The starting design is an 80-residue, three-helix minibinder modelled against a bacterial ubiquitin Mut7-C domain-containing protein. All structures are computed, and designs are judged by a predicted interface score, not by measured affinity.

Target sequence: MINVTVKLSADLRRYRPALKIDESLPLSVPEETTLLELLSGILQIPAHAIAIPIVNGVKCKLNQKLAEGDQVAFWPPMAGG

Starting design: SLLEELSEEERERFERLIDQAFDIIDRIPDFEEAYREMVKLFYEANKKYLGKMSLKEFEKKYGPIYDSFIRDVLEARAAQ

Co-folded model of the target and the binder:
Amino acid sequence: MINVTVKLSADLRRYRPALKIDESLPLSVPEETTLLELLSGILQIPAHAIAIPIVNGVKCKLNQKLAEGDQVAFWPPMAGG
Amino acid sequence: SLLEELSEEERERFERLIDQAFDIIDRIPDFEEAYREMVKLFYEANKKYLGKMSLKEFEKKYGPIYDSFIRDVLEARAAQ
Repeated sequence: MINVTVKLSADLRRYRPALKIDESLPLSVPEETTLLELLSGILQIPAHAIAIPIVNGVKCKLNQKLAEGDQVAFWPPMAGG
Repeated sequence: SLLEELSEEERERFERLIDQAFDIIDRIPDFEEAYREMVKLFYEANKKYLGKMSLKEFEKKYGPIYDSFIRDVLEARAAQ
């Protein structure tokens, strides 16, 4: 198991309504877990709801594997919608 | 719909816009300067859909989103 933190930004907080604004969600996940498995498997957020997956302040792809201590943020499509 | 599926063309355009947003954060260490460039970037990218909304009106309505985005990125980088 590895420990990560997840921030759900903007409208994505509707998938976790108990989270306060700016609150991070600490999670323990299996080794080799990908961002996609975290998103759709563990968090149960549809992949089409995400425009920007970010790990440690870097734009990433959903097939990237998580690592111990990763700071994960998911952002929906921004502005102009 | 809140959760619309993007066409391939819309997806590619959005990916390019996001790459430009990260480039702003990477190139411009001063927060206020990066924020201002971010607002300009998204205003210009969306201008044809905004009617007659000015840059100042756009910033008032959408600026908090870009402020939060830059802060989230920088905070995550600093936590290393």

On binder helix 1, F14, I18 and F22 cover target A51, I52, I54 and P77, while E15 and D19 form salt bridges with target K59. Helix 2 meets the target's tail at M78 and G80. Helix 3 lays F69 against target I52, I54, W75 and M78, pairs D72 with target K7, and ends beside the target's N56–G57 loop.

The first round makes I65Y/D72F on helix 3, where I65 grazes target W75 and D72 touches it while pairing with target K7. Predicted binding is weaker. No reliable pose emerges, so the cost cannot be traced to either the lost salt bridge or the added bulk.

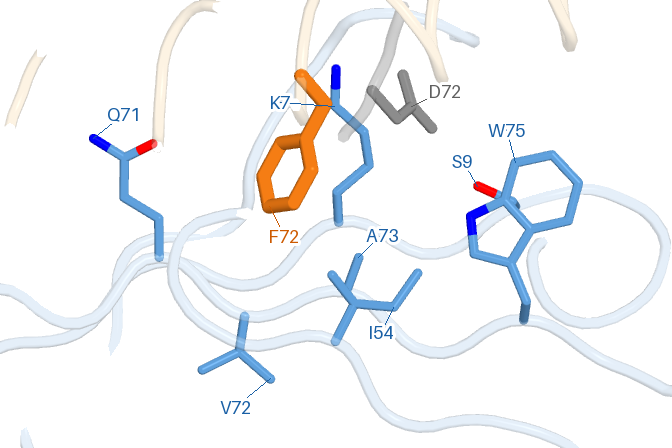
D72F near target K7, A73 and W75, with the old side chain gray, the new one orange and target residues blue. Here and below, any dashes link polar atoms that lie close in one sampled model; some don't hold up in repeat predictions, and the text doesn't count them.

Round 2 tries F14M/F22R/A76G. On helix 1, F14 contacts target A51 and P77, and F22 contacts target I52, I54 and K59; on helix 3, A76 meets target N56. Predicted affinity decreases sharply. The binder's placement is uncertain, though arginine plausibly suits neither the isoleucines nor the positive lysine, and glycine tends to loosen a helix.

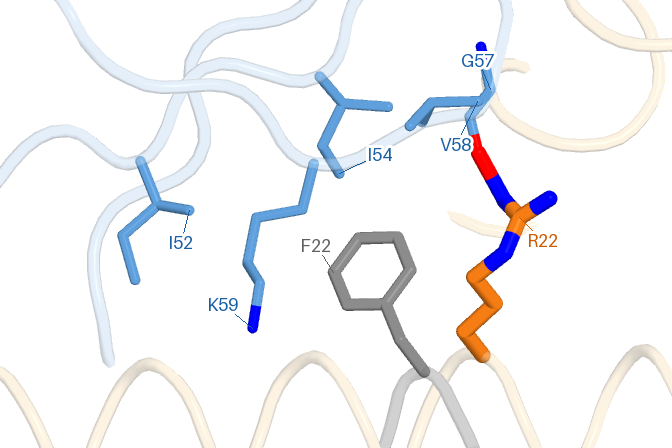
F22R beside target I52, I54 and K59.

In round 3, Y49N/I65Y changes a helix 2 tyrosine with no lasting target contact and the isoleucine that brushes target W75. The score is essentially unchanged, and the starting design remains the current lead. In a shifted pose, N49 meets target G80, while Y65 reaches target S9, A10, I21 and W75 and hydrogen-bonds to target R13. Binder F22 loses target I52 and K59, which may offset the gains.

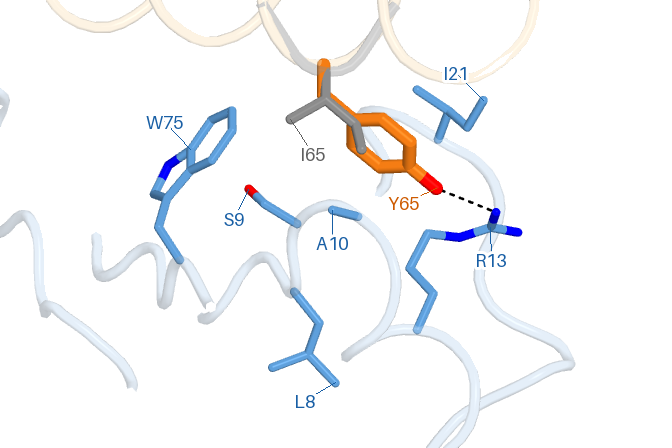
I65Y among target S9, A10, R13, I21 and W75, with the old binder laid onto the new pose.

Round 4 combines F22M/I65L/Q80D, replacing the ring over target I52, I54 and K59, the light contact with target W75, and the terminal glutamine that hydrogen-bonds to target N56. The result is inferior by the score. L65 engages target W75 and M78, but M22 trades the ring's partners for target V58, and D80 has no stable partner. Those losses probably outweigh the gain at 65.

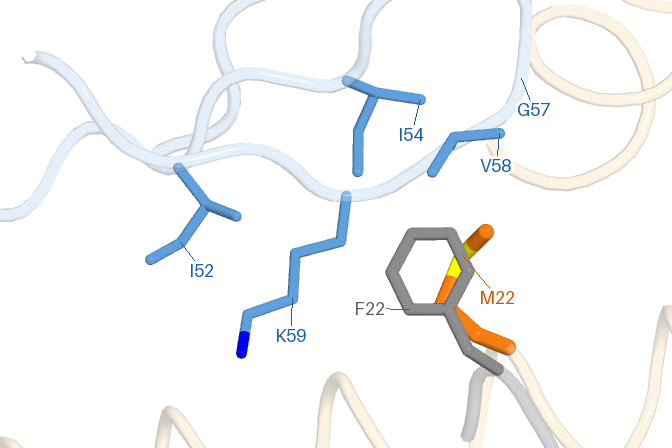
F22M near target I52, I54, V58 and K59.

Round 5 makes V73I alone, at a helix 3 valine resting against target G57. Predicted affinity increases, and this design becomes the current lead. I73 keeps that contact and extends to target I54, so its extra carbon probably fills a small hydrophobic gap.

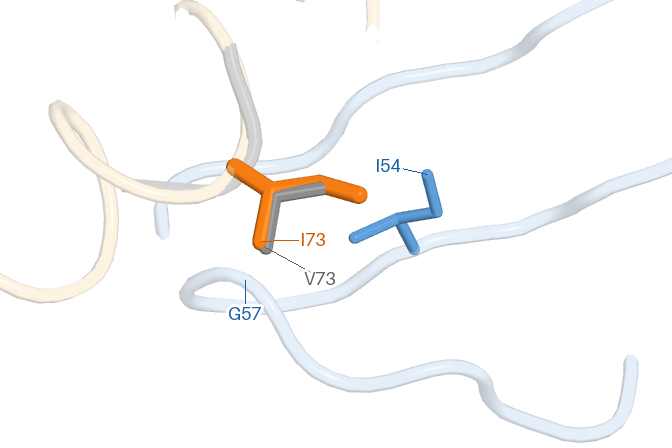
V73I beside target I54 and G57.

Round 6 applies F58Y/F69M/D72F along helix 3. F58 touches target G80, and F69 covers target I52, W75 and M78. D72 lies against target W75 and bonds with K7 and S9, but is also near the target's like-charged D22. Predicted binding is stronger, and all three substitutions are carried forward.

The pose moves. Y58 hydrogen-bonds to the backbone of target G80 and G81, M69 sits against target A73 and W75, and F72 spreads over target K7, Q71, V72 and A73. Binder L3, L6 and R11 also gain contacts at target A49 and I50. Flexible methionine may make room for the ring at 72, which would fit round 1, where F69 was still present, but no substitution is isolated here.

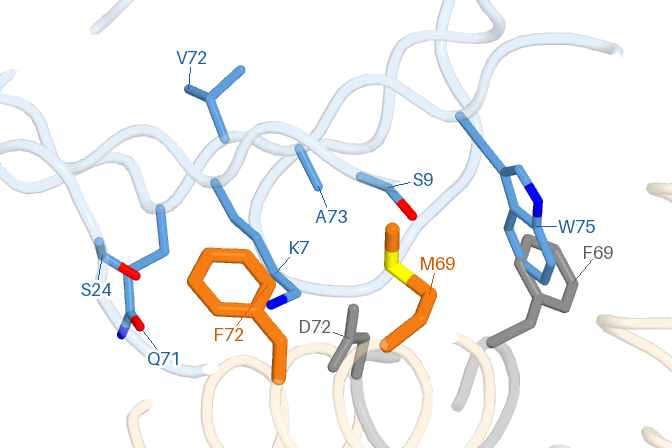
D72F and F69M near target K7, Q71, V72, A73 and W75.

Round 7 introduces F22E/F72D, exchanging acids for the ring on target I54 and K59 and the ring on target K7 and Q71–A73. This is computed to be highly unfavorable. The model cannot settle on a pose; lost nonpolar coverage is a likely cause, despite a target lysine near each acid.

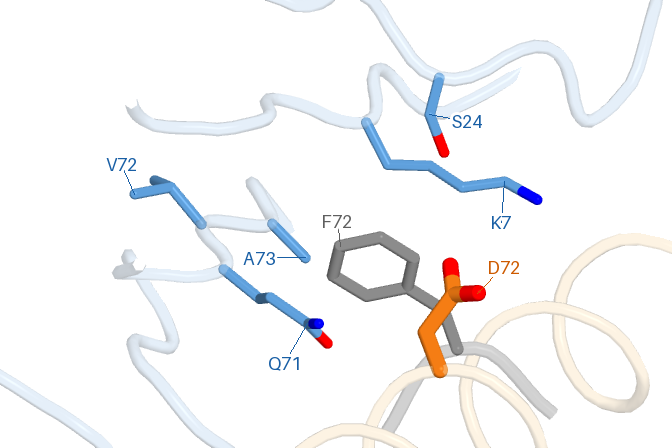
F72D beside target K7, Q71, V72 and A73.

In round 8, Y66F removes the hydroxyl from a helix 3 tyrosine that touches target W75 and G81 and hydrogen-bonds to the G81 backbone. Predicted affinity decreases. F66 contacts target W75 and M78, but the bond to G81 is gone, as is that from binder S68 to the backbone of target I21. In this setting, the new nonpolar contacts apparently do not repay the polar losses.

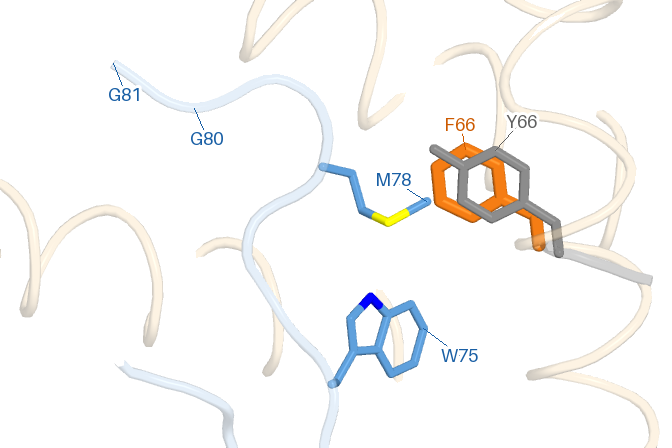
Y66F near target W75, M78, G80 and G81.

Round 9 tests R11V/I18L/M38Y. On helix 1, R11 lies against target I50, and I18 against target I52 and W75; on helix 2, M38 only skims target W75. The design is far inferior by the score. V11 hardly reaches target I50, L18 swaps target W75 for K59, and Y38 remains marginal. Binder A21 also loses target W75, suggesting that helix 1 fits less closely there.

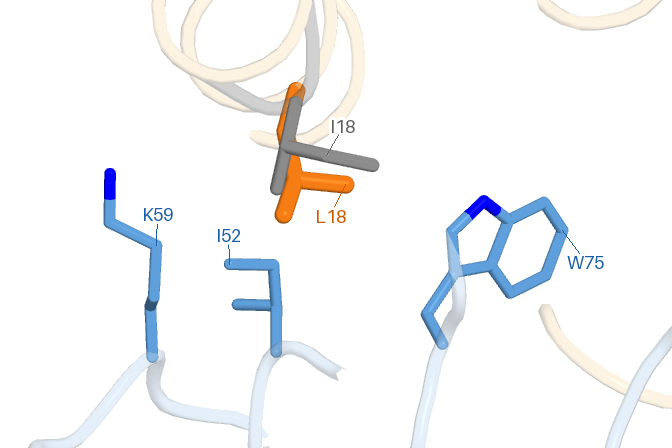
I18L among target I52, K59 and W75.

Round 10 pairs F14I/N46G, where F14 spans target I52, P76 and P77 and N46, on helix 2, touches target A79. Predicted binding is much weaker. I14 contacts target I50, I52 and P77 but loses P76, and G46 only grazes target M78. An aromatic face may suit the prolines better, although glycine could also destabilize helix 2.

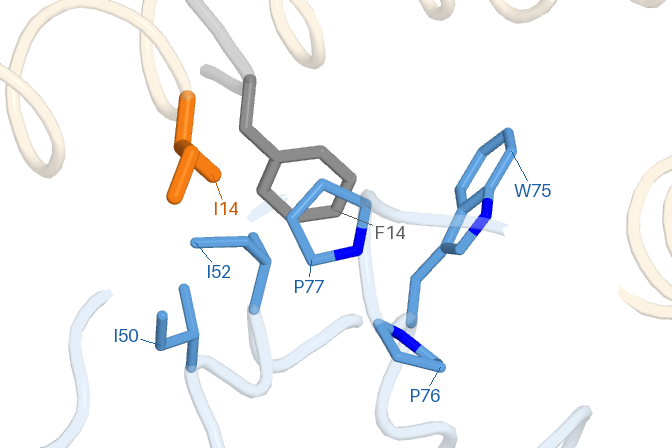
F14I near target I50, I52, P76 and P77.

Round 11 makes N46H/M69F/F72D, altering the contact with target A79 and restoring the starting residues where M69 meets target A73 and W75 and F72 covers target K7 and Q71–A73. Predicted affinity decreases steeply. H46 still touches target A79. F69 and D72 regain their old partners, including the target K7 salt bridge and the unwelcome proximity to target D22, while the pose shifts and the contacts at target A49 and I50 disappear. This supports a role for M69 and F72 in setting the pose, though H46 may share the cost.

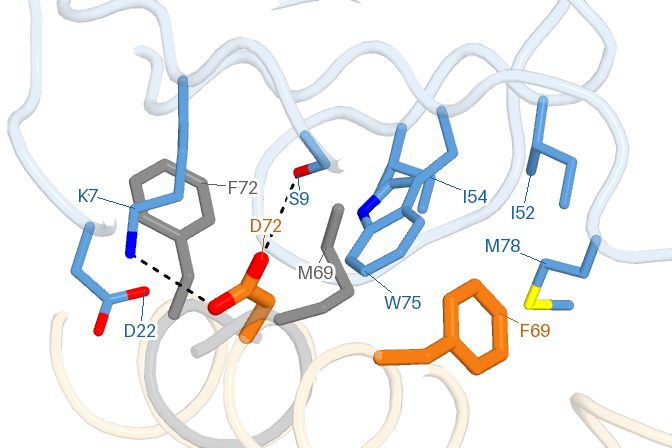
F72D and M69F near target K7, S9, D22, I52, W75 and M78.

Round 12, K60E/M69F/F72L, again replaces the methionine on target A73 and W75 and the ring on target K7 and Q71–A73, along with a helix 3 lysine lacking any regular target contact. The combination is computed to be very unfavorable. E60 stays unengaged, F69 meets target W75 and M78, and L72 touches target K7, I54, A73 and W75 but misses Q71 and V72. Binder L6 and R11 again lose target I50 as the pose shifts, so merely keeping 69 and 72 hydrophobic seems insufficient.

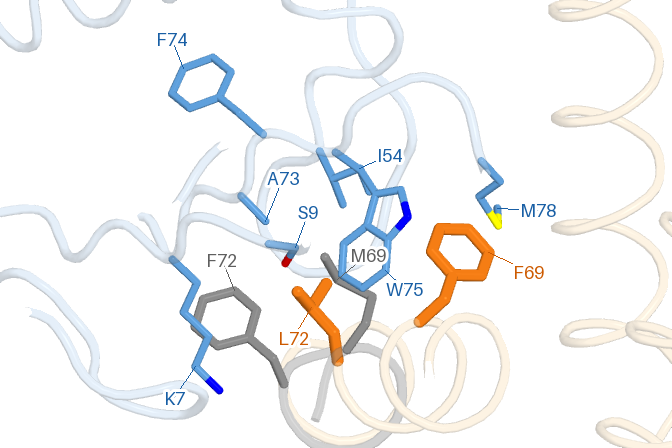
F72L and M69F near target K7, I54, A73, W75 and M78.

Round 13 brings together I65Y/Y66F. In the current lead, I65 contacts target A10 and M78, while Y66 touches target W75 and bonds to the target G81 backbone. The pair is superior by the score and is carried forward. Y65 keeps the isoleucine's partners, adds target I21 and hydrogen-bonds to target R13; F66 lies against target W75 and M78. Since Y66F alone was computed to be unfavorable, Y65 probably supplies the gain or makes F66 useful. I65Y is never tested alone, so these possibilities cannot be separated.

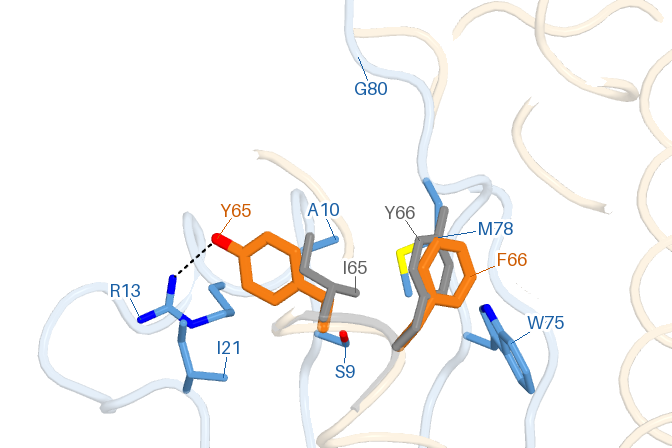
I65Y and Y66F among target A10, R13, I21, W75 and M78.

Round 14 enlarges two helix 3 residues with S68Y/A76L. S68 hydrogen-bonds to target K7, D22 and the I21 backbone, and A76 sits against target N56 and Q71. Predicted binding is far weaker. With no trustworthy pose to inspect, crowding and the loss of serine's bonds are only plausible explanations.

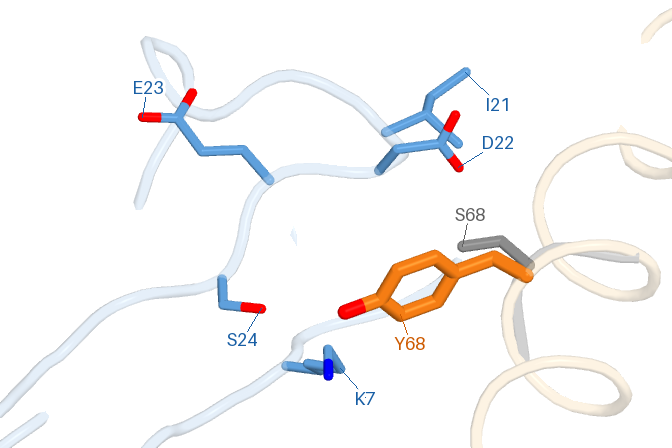
S68Y beside target K7, I21 and D22.

In round 15, E4D/E15A shortens a glutamate in the binder's opening loop that brushes target H48, and another on helix 1 that lies against target I52. Predicted affinity decreases. D4 makes no persistent contact, and A15 only skims target K59. Glutamate's nonpolar stem may help cover target I52, but the local changes do not explain why binder N46 and Y62 also lose bonds to the target's tail.

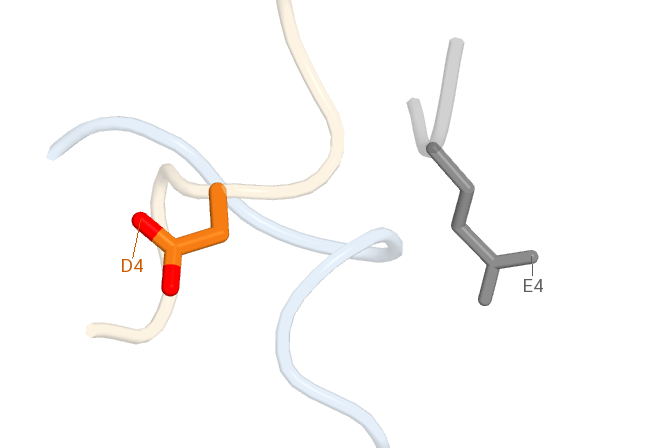
E4D with the old binder laid onto the new pose and no target residue near enough to be drawn.

Round 16 makes F72M/I73V, changing the ring over target K7 and Q71–A73 and the isoleucine against target I54, G57 and W75. By the score, it is greatly inferior. M72 touches only target I54 and A73, V73 scarcely reaches target G57, and the pose shifts, costing the binder's opening loop contacts with target L12, I50 and P77. Round 5 suggests that valine accounts for part of the loss.

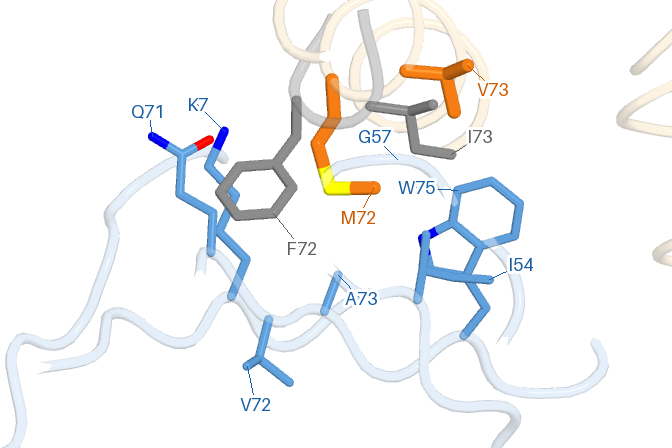
F72M and I73V near target K7, I54, G57, Q71, A73 and W75.

Round 17 tries K61Q/S68R on helix 3, where K61 lightly touches target G80 and G81 and S68 bonds to target K7, I21 and D22. The pair is computed to be strongly unfavorable. Q61 has no consistent contact, and R68 rests against target I21 without serine's hydrogen bonds or a salt bridge to target D22. Binder Y65 also trades its bond to target R13 for one to W75. As in round 14, a large side chain seems poorly suited to position 68.

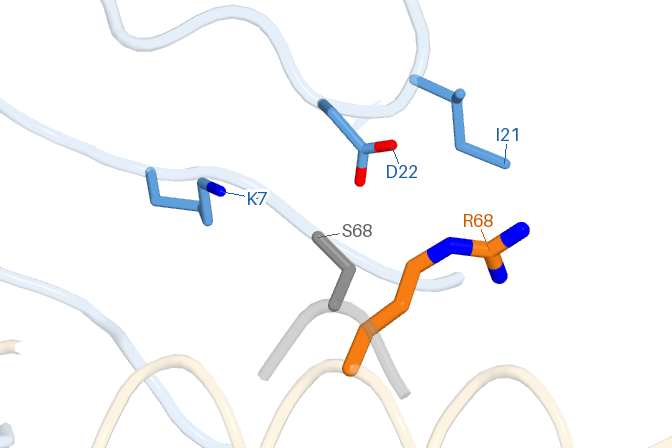
S68R beside target K7, I21 and D22.

The best design overall is that of round 13, carrying F58Y/I65Y/Y66F/F69M/D72F/V73I, all on helix 3. Its interface is modelled with confidence, and its predicted binding is far stronger than the starting design's.

Final design: SLLEELSEEERERFERLIDQAFDIIDRIPDFEEAYREMVKLFYEANKKYLGKMSLKEYEKKYGPYFDSMIRFILEARAAQ

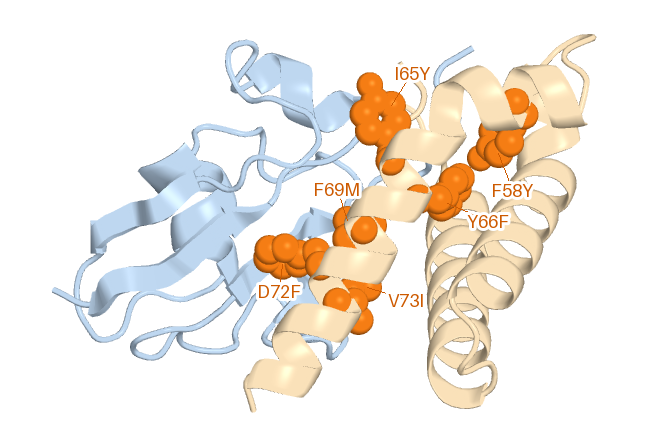
The whole final complex, with the target pale blue, the binder pale orange and side chains that differ from the start as orange spheres.

For this target, the predictions favor close nonpolar coverage of W75 and the neighboring I52, I54 and M78. Binder helix 1 supplies this through phenylalanines at 14 and 22 and isoleucine at 18, with R11 and E15 lying along target I50 and I52 and D19 pairing with target K59. Helix 3 does best with flexible methionine at 69 alongside aromatic F72 over target K7 and Q71–A73, and with isoleucine at 73 reaching target I54.

Around that center, the predictions favor tyrosine at binder 65 toward target R13 and I21, a small hydrogen-bonding serine at 68, and N46, Y58 and Y62 bonding to the backbone of the target's tail. F66 is supported only together with Y65. They disfavor charge at 22, bulk at 68, glycine at 46 or 76, and replacing the rings at 14, 22 or 72, even with other hydrophobic side chains. Most of these preferences come from combined substitutions and depend on the pose, so they are best applied as a set.